A phenylalanine at the end of a helix, with a leucine on either side, marked the site on the target, an RteC family protein from Bacteroidales (possibly a single domain of it). The binder was a nanobody. All structures and binding outcomes here were computed, with no experiment behind them.

Target sequence: MHLIDETIELIKTEVRIVNLRIKYPEQFQQHANKLFLSPLHLADKTSLINIMEIVSGLFLSKRIIYQNEKPVHLTDLGKAFEWLFNIKLGDYHQKYMDVIKRKPAKLTEFLNELANLTRKEHENKGYR

Starting nanobody: QVQLQESGGGLVQAGGSLRLSCAASGRTDNILAMGWFRQAPGKEREFVAAIQLSVGNTNYADSVKGRFTISRDNAKNTVYLQMNSLKPEDTAVYYCAALRLISSSKYRSYWGQGTQVTVSS

Predicted starting complex, target first:
């Protein structure tokens, strides 16, 4: 009797959840998907440390600035990338240090990969 | 799972103000946005306001622009709806909603149980 009752309550809970999704399935997402959320996502299995490597490089470059021309804070740059790719990076300062503390072979591994891909495309297109 | 708890509803005279709160608990990692919907008796549930939690971008229904303000406190996993210049037409059950990323491009929506707002003439 207790197992039957627990199963009935679990089914009732699942029906309520399904009914909410059916009745208002994508309404929040529709309003969130305009200028509110970026349409871009990372492919599955993309390493977030690679994204943080890019964020760290841009931060160190001082080329990303506010309208008053001051260089962006790490936290605001991290937030911008979270918006752009619909991800969560977590503690930006800790993740920045996680990048900076990497061994030299790994320190710029993704940036170097991107540079190599750009050079390869240049060559593939026949430029010298 | 994500649980959403609304508070702050009640009875108020037209022209008055109320502040709704919605606290998120449980699996709050990867909540990208939170917002408010409302449903008046005999009507469809409608969008009111939303905020993107990382950068703070907001979106409002036309019927509430200039009167309602959504804000967030990320440390408390809480969003607020400041409702000013209330009208009898604002009478509804107000539902908090959260949008959580569950994979690279898939989202799940979570809903609170709602809080009643009644605006008398």
């Amino acid at each position: 009797m207790h197992l039957i009752d627990e199963t009935i309550e679990l089914i009732k809970t699942e029906v309520r959840i399904v009914n909410l999704r059916i009745k208002y399935p994508e309404q929040f997402q529709q309003h969130a998907n305009k200028l509110f959320l970026s349409p871009l996502h990372l492919a599955d299995k993309t390493s977030l440390i690679n994204i943080m490597e890019i964020v760290s490089g841009l931060f160190l470059s001082k080329r990303i600035i506010y309208q008053n021309e001051k260089p962006v804070h790490l936290t605001d740059l991290g937030k911008a990338f979270e918006w752009l790719f619909n991800i969560k990076l977590g503690d930006y300062h800790q993740k920045y240090m996680d990048v900076i503390k990497r061994k030299p072979a790994k320190l710029t591994e993704f940036l170097n990969e991107l540079a190599n891909l750009t050079r390869k495309e240049h060559e593939n297109k026949g430029y010298r | 799972q994500v649980q959403l708890q609304e508070s702050g509803g009640g009875l108020v005279q037209a022209g008055g103000s109320l502040r709704l709160s919605c606290a998120a608990s449980g699996r709050t990692d990867n909540i990208l946005a939170m917002g408010w919907f409302r449903q008046a008796p005999g009507k469809e549930r409608e969008f009111v306001a939303a905020i993107q939690l990382s950068v703070g971008n907001t979106n409002y229904a036309d019927s509430v622009k200039g009167r309602f303000t959504i804000s967030r406190d990320n440390a408390k996993n809480t969003v607020y709806l400041q409702m000013n210049s209330l009208k009898p037409e604002d009478t509804a059950v107000y539902y908090c909603a959260a949008l959580r990323l569950i994979s690279s491009s898939k989202y799940r929506s979570y809903w609170g149980q709602g809080t009643q707002v009644t605006v008398s003439s």

Numbering ran sequentially along each chain, not by an antibody scheme. That phenylalanine, target F36, lay against binder A33, A50 and Q52, while the binder's framework and CDR3 covered target F28. Each mutant was compared with the parent sequence, meaning the best design up to that point.

S54T, in CDR2, was predicted to bind worse. The serine had hydrogen-bonded to target E82, and the mutant could not be placed reliably. Threonine keeps the hydroxyl, so its added methyl may have been hard to accommodate.

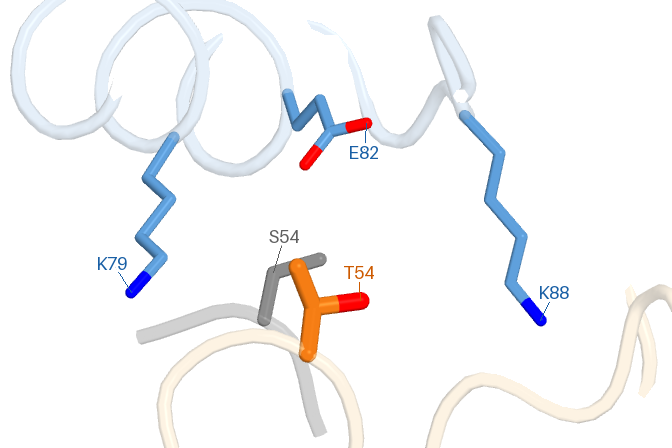
S54T near target K79, E82 and K88, with the old side chain gray, the new one orange and target residues blue. The close-ups each come from a single predicted structure, whose polar contacts are dashed; only those that persist from model to model count as bonds in the text.

With N30E in CDR1 and I51F and S54Y in CDR2, computed binding went down sharply. Binder N30 and I51 had only grazed target K88 and F36, respectively, while S54 had bonded to target E82. No dependable pose emerged. Crowding at position 54 would fit both swaps there, but the other two could also have been responsible.

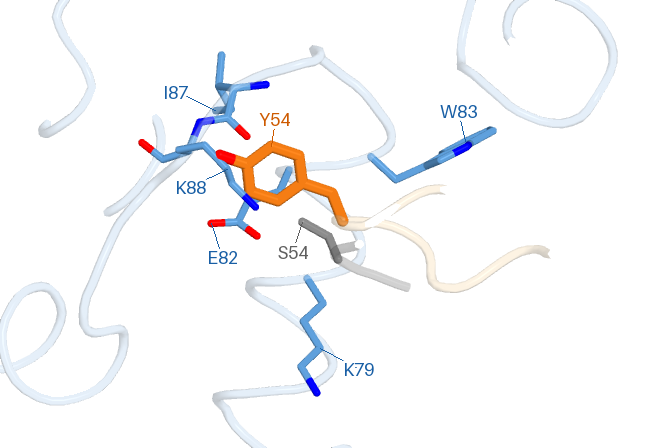
S54Y laid onto the parent's pose, among target K79, E82, W83, I87 and K88.

L101R, in CDR3, left predicted affinity about the same. The leucine had hardly reached target N86, whereas arginine lay against it and hydrogen-bonded to its backbone. Binder E44 also gained a salt bridge to target K23. The extra contacts brought no clear benefit, and the parent sequence stayed.

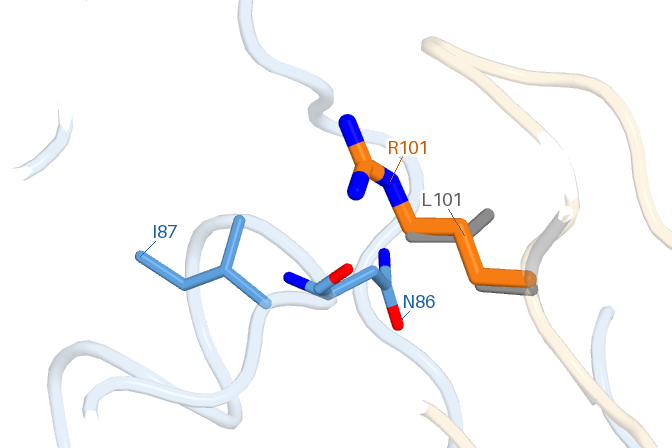
L101R beside target N86 and I87.

The mutant carrying N30T, I51W and V55L was less likely to bind, by the model. Binder V55, in CDR2, had rested on target K79 and W83, while the other two positions had made little contact. Both CDR2 swaps added bulk, but without a trustworthy pose the cause stayed open.

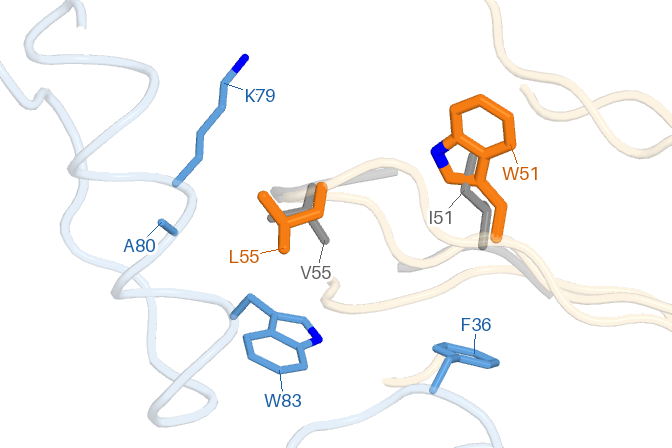
V55L and I51W with target F36, K79, A80 and W83.

Q52R and N59Y in CDR2, together with L101R, were expected to enhance affinity. Binder Q52 had leaned on target F36 and W83; arginine hydrogen-bonded to the backbones of target F36 and E82 and lay against F36 and L37. Its long side chain, tipped with several donors, suits bridging separate carbonyls. Binder Y59 turned a glancing contact with target F36 into real packing. Since L101R alone had been neutral, the CDR2 pair was the likelier source of the gain. All three swaps entered the parent sequence.

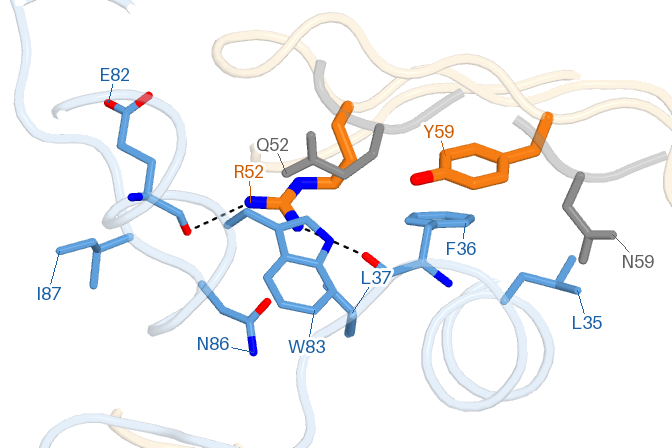
Q52R and N59Y with target residues including F36, L37, E82 and W83.

Computed binding went up with A33V in CDR1 and S109T in CDR3. Valine touched target F36, as alanine had. Binder S109 had hydrogen-bonded to the backbone of target Q29; threonine bonded to Q29 through both backbone and side chain and packed against target F28 and Q29. The nanobody also shifted, with its F37 trading target Q27 and H31 for L20, and its I31 gaining a backbone bond to target K88. Slightly larger side chains may have improved the fit, though neither swap was tested alone. Both were kept.

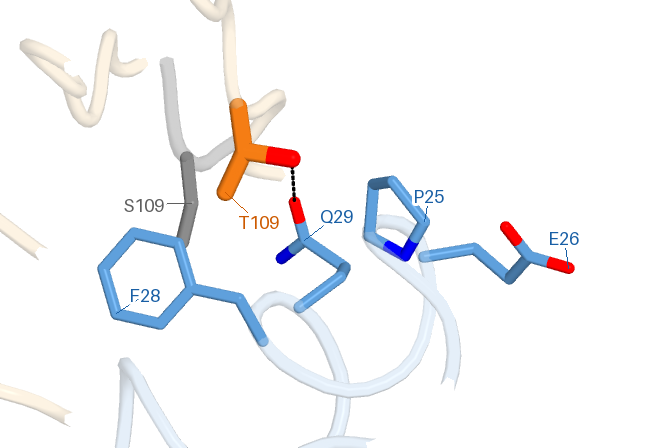
S109T beside target P25, E26, F28 and Q29.

T109D was expected to reduce affinity. Where threonine had engaged target F28 and Q29, aspartate bonded to the backbone of target Q27 through Q29 but sat close to the acidic E26. The pose moved, and binder V33 and L32 lost target F36 and L37, respectively. Charge repulsion and lost packing probably outweighed the new bonds.

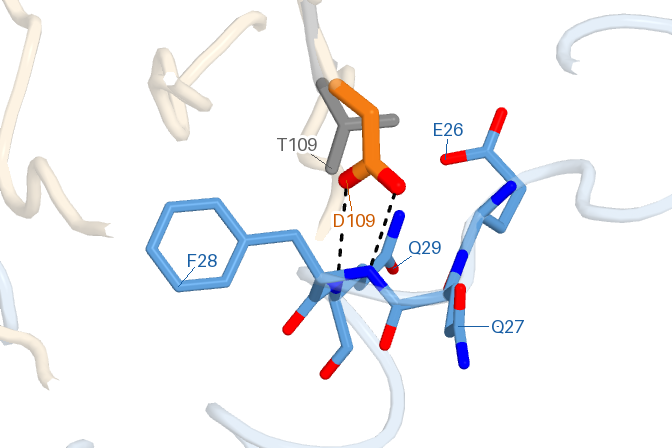
T109D with target E26, Q27, F28 and Q29, the parent laid onto the new pose.

T58E, in CDR2, was predicted to bind better. The threonine's main chain had paired with that of target E14 and R16, and glutamate retained only the R16 pairing. These contacts did not explain the gain. The swap joined the parent sequence.

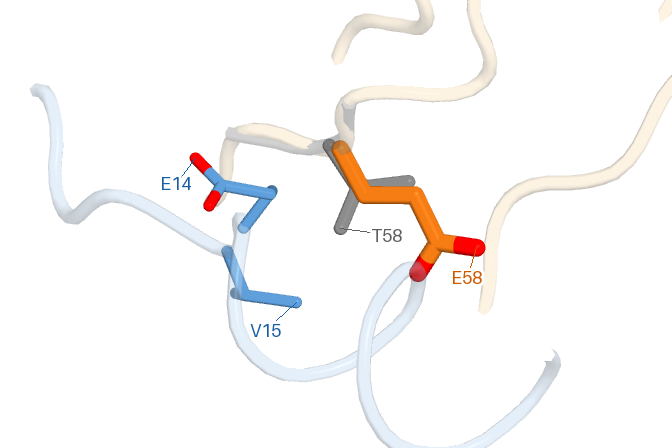
T58E near target E14 and V15.

The CDR3 swaps R101S and S103D made the nanobody less likely to bind, by the model. Binder R101 had brushed target L42, N86 and I87, and serine held no lasting contact. Position 103, previously just within reach of target D44, now put a negative charge beside it. Repulsion was a plausible cause, though the swaps were not separated.

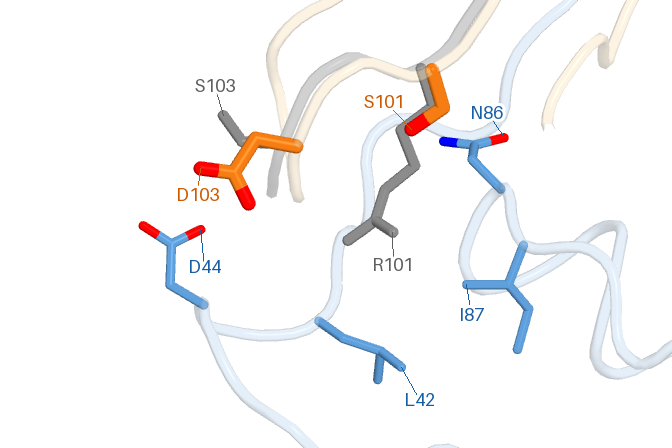
R101S and S103D with target L42, D44, N86 and I87.

L99H and Y107H, also in CDR3, sent computed binding far down. Binder L99 had sat against target A32 and L37. Binder Y107 had packed among target N33, L37, H41 and N86, hydrogen-bonding to the latter two. Both histidines bonded to target N33, but neither held L37, H41 or N86. They probably lacked the leucine's nonpolar surface and the tyrosine's reach.

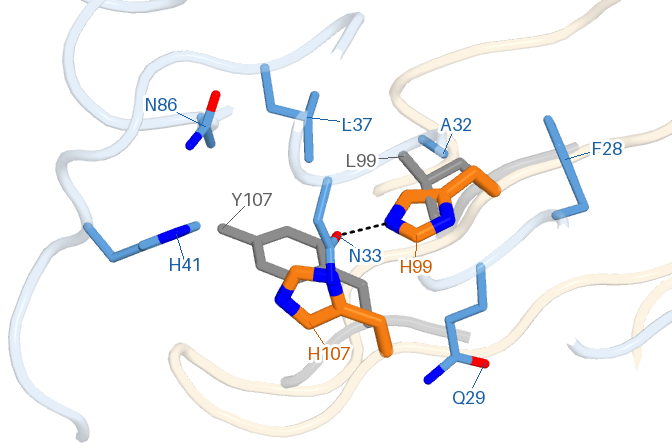
L99H and Y107H among target residues including A32, N33, L37, H41 and N86.

V55M was predicted to bind much worse. Valine had fitted against target E82 and W83; methionine kept W83 and extended to target I11 and K79. Elsewhere, binder I31 lost its bond to target K88, and binder A97 came off target F28. The longer side chain may have disturbed the nanobody's seating.

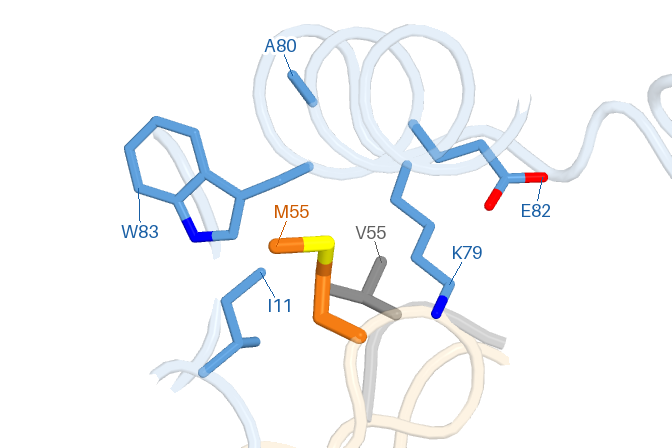
V55M with target I11, K79, A80, E82 and W83.

Y59D was expected to reduce affinity greatly. The tyrosine had spanned target R16, V18 and F36, linking the strand region to the helix. Aspartate hydrogen-bonded to target H31 and touched L35 and F36, in a shifted pose that pulled binder F37 off target L20. A small charged group apparently could not replace the broad ring on this largely nonpolar surface.

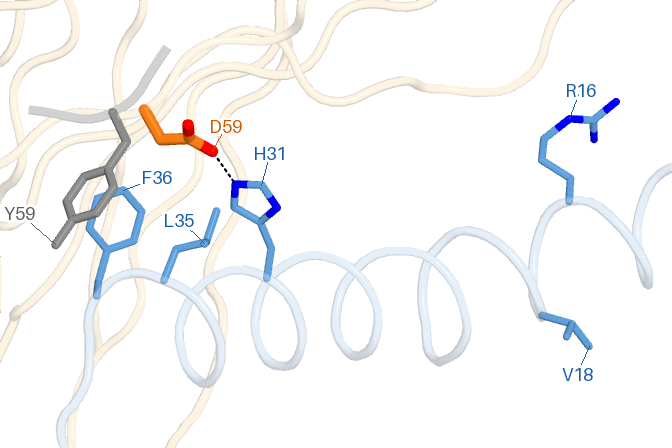
Y59D with target R16, V18, H31, L35 and F36.

Computed binding went down for the mutant combining N57Q in CDR2 with S103G and T109I. Binder positions 57 and 103 had been marginal; glutamine now met target V15, and glycine made no stable contact. Isoleucine kept the threonine's packing and backbone bond and added target A32, but lost the side-chain bond to target Q29. The missing hydroxyl may have mattered, although the other swaps could have contributed.

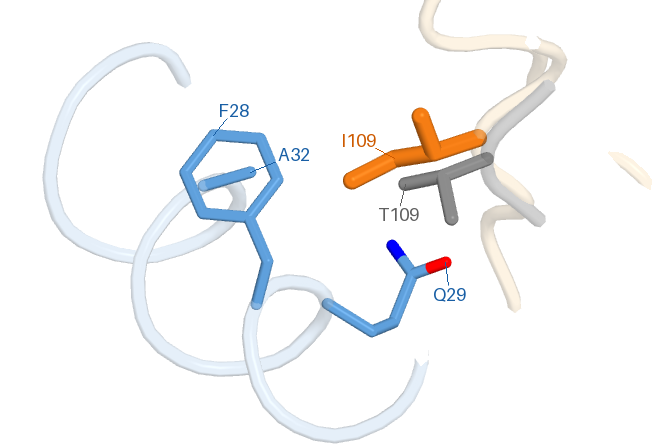
T109I beside target F28, Q29 and A32.

R52Q, E58T and T109S, each restoring a starting residue, made the mutant far less likely to bind, by the model. Glutamine touched target F36 without the arginine's bonds to the F36 and E82 backbones. Binder position 58 lost its pairing with target R16, and position 109 left target F28 and Q29 for I4 as the pose changed. The replaced residues seemed to have supported the parent's orientation as a group.

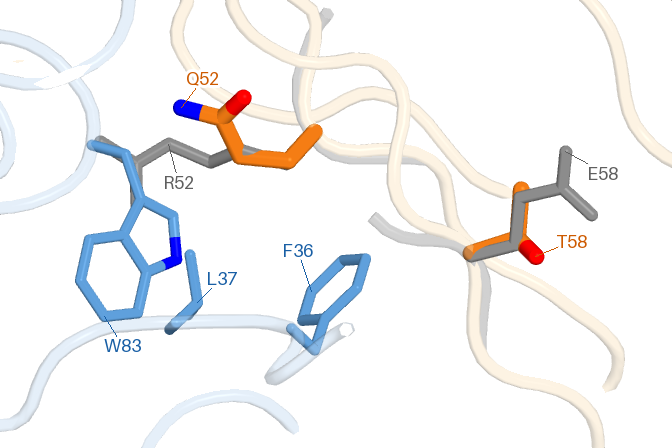
R52Q and E58T with target F36, L37 and W83, the parent laid onto the new pose.

D29W in CDR1, with R52Y and N57K, was predicted to bind far worse. Binder D29 had only skimmed target K88, and binder N57 target E14 and W83. Tyrosine could hardly reproduce the arginine's bridge between backbones, which made R52Y the leading suspect, but there was no reliable pose to check this against.

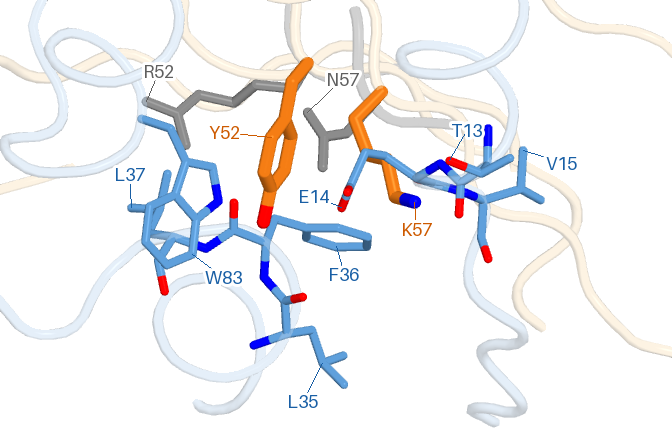
R52Y and N57K laid onto the parent's pose, near target residues including E14, F36, L37 and W83.

The best design overall carried A33V, Q52R, T58E, N59Y, L101R and S109T. It was predicted to bind far better than the start, with a confidently modelled interface.

Final nanobody: QVQLQESGGGLVQAGGSLRLSCAASGRTDNILVMGWFRQAPGKEREFVAAIRLSVGNEYYADSVKGRFTISRDNAKNTVYLQMNSLKPEDTAVYYCAALRRISSSKYRTYWGQGTQVTVSS

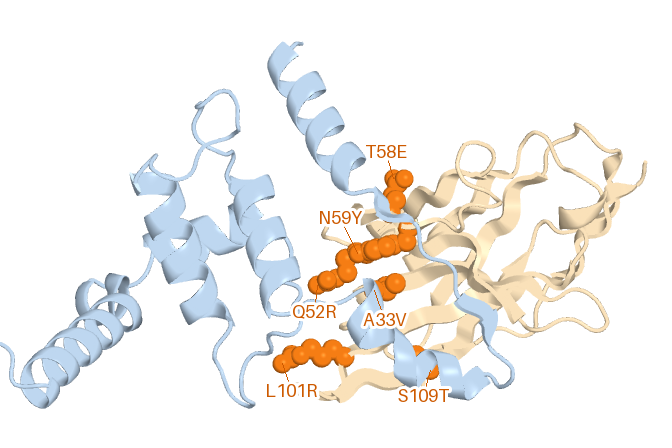
The whole final complex, with the target pale blue, the binder pale orange and side chains that differ from the start as orange spheres.

The predictions favored a binder that covered target F36 and L37 with nonpolar and aromatic side chains, here L32, V33, F47, Y59 and L99. Along target R16 to I22, they favored main-chain pairing through binder positions 45, 47, 58 and 60, with glutamate preferred to threonine at 58. The preferred polar anchors were an arginine at 52 reaching the target backbone, a threonine at 109 against target F28 and Q29, and a tyrosine at 107 reaching target H41 and N86, though the evidence for these came mostly from combined swaps. Beside target E82 and W83, a small serine at 54 and a compact valine at 55 fared best. The predictions disfavored enlarging those two positions, replacing the ring at 59 with a small acid, putting histidines at both 99 and 107, and placing acidic side chains next to target E26 or D44.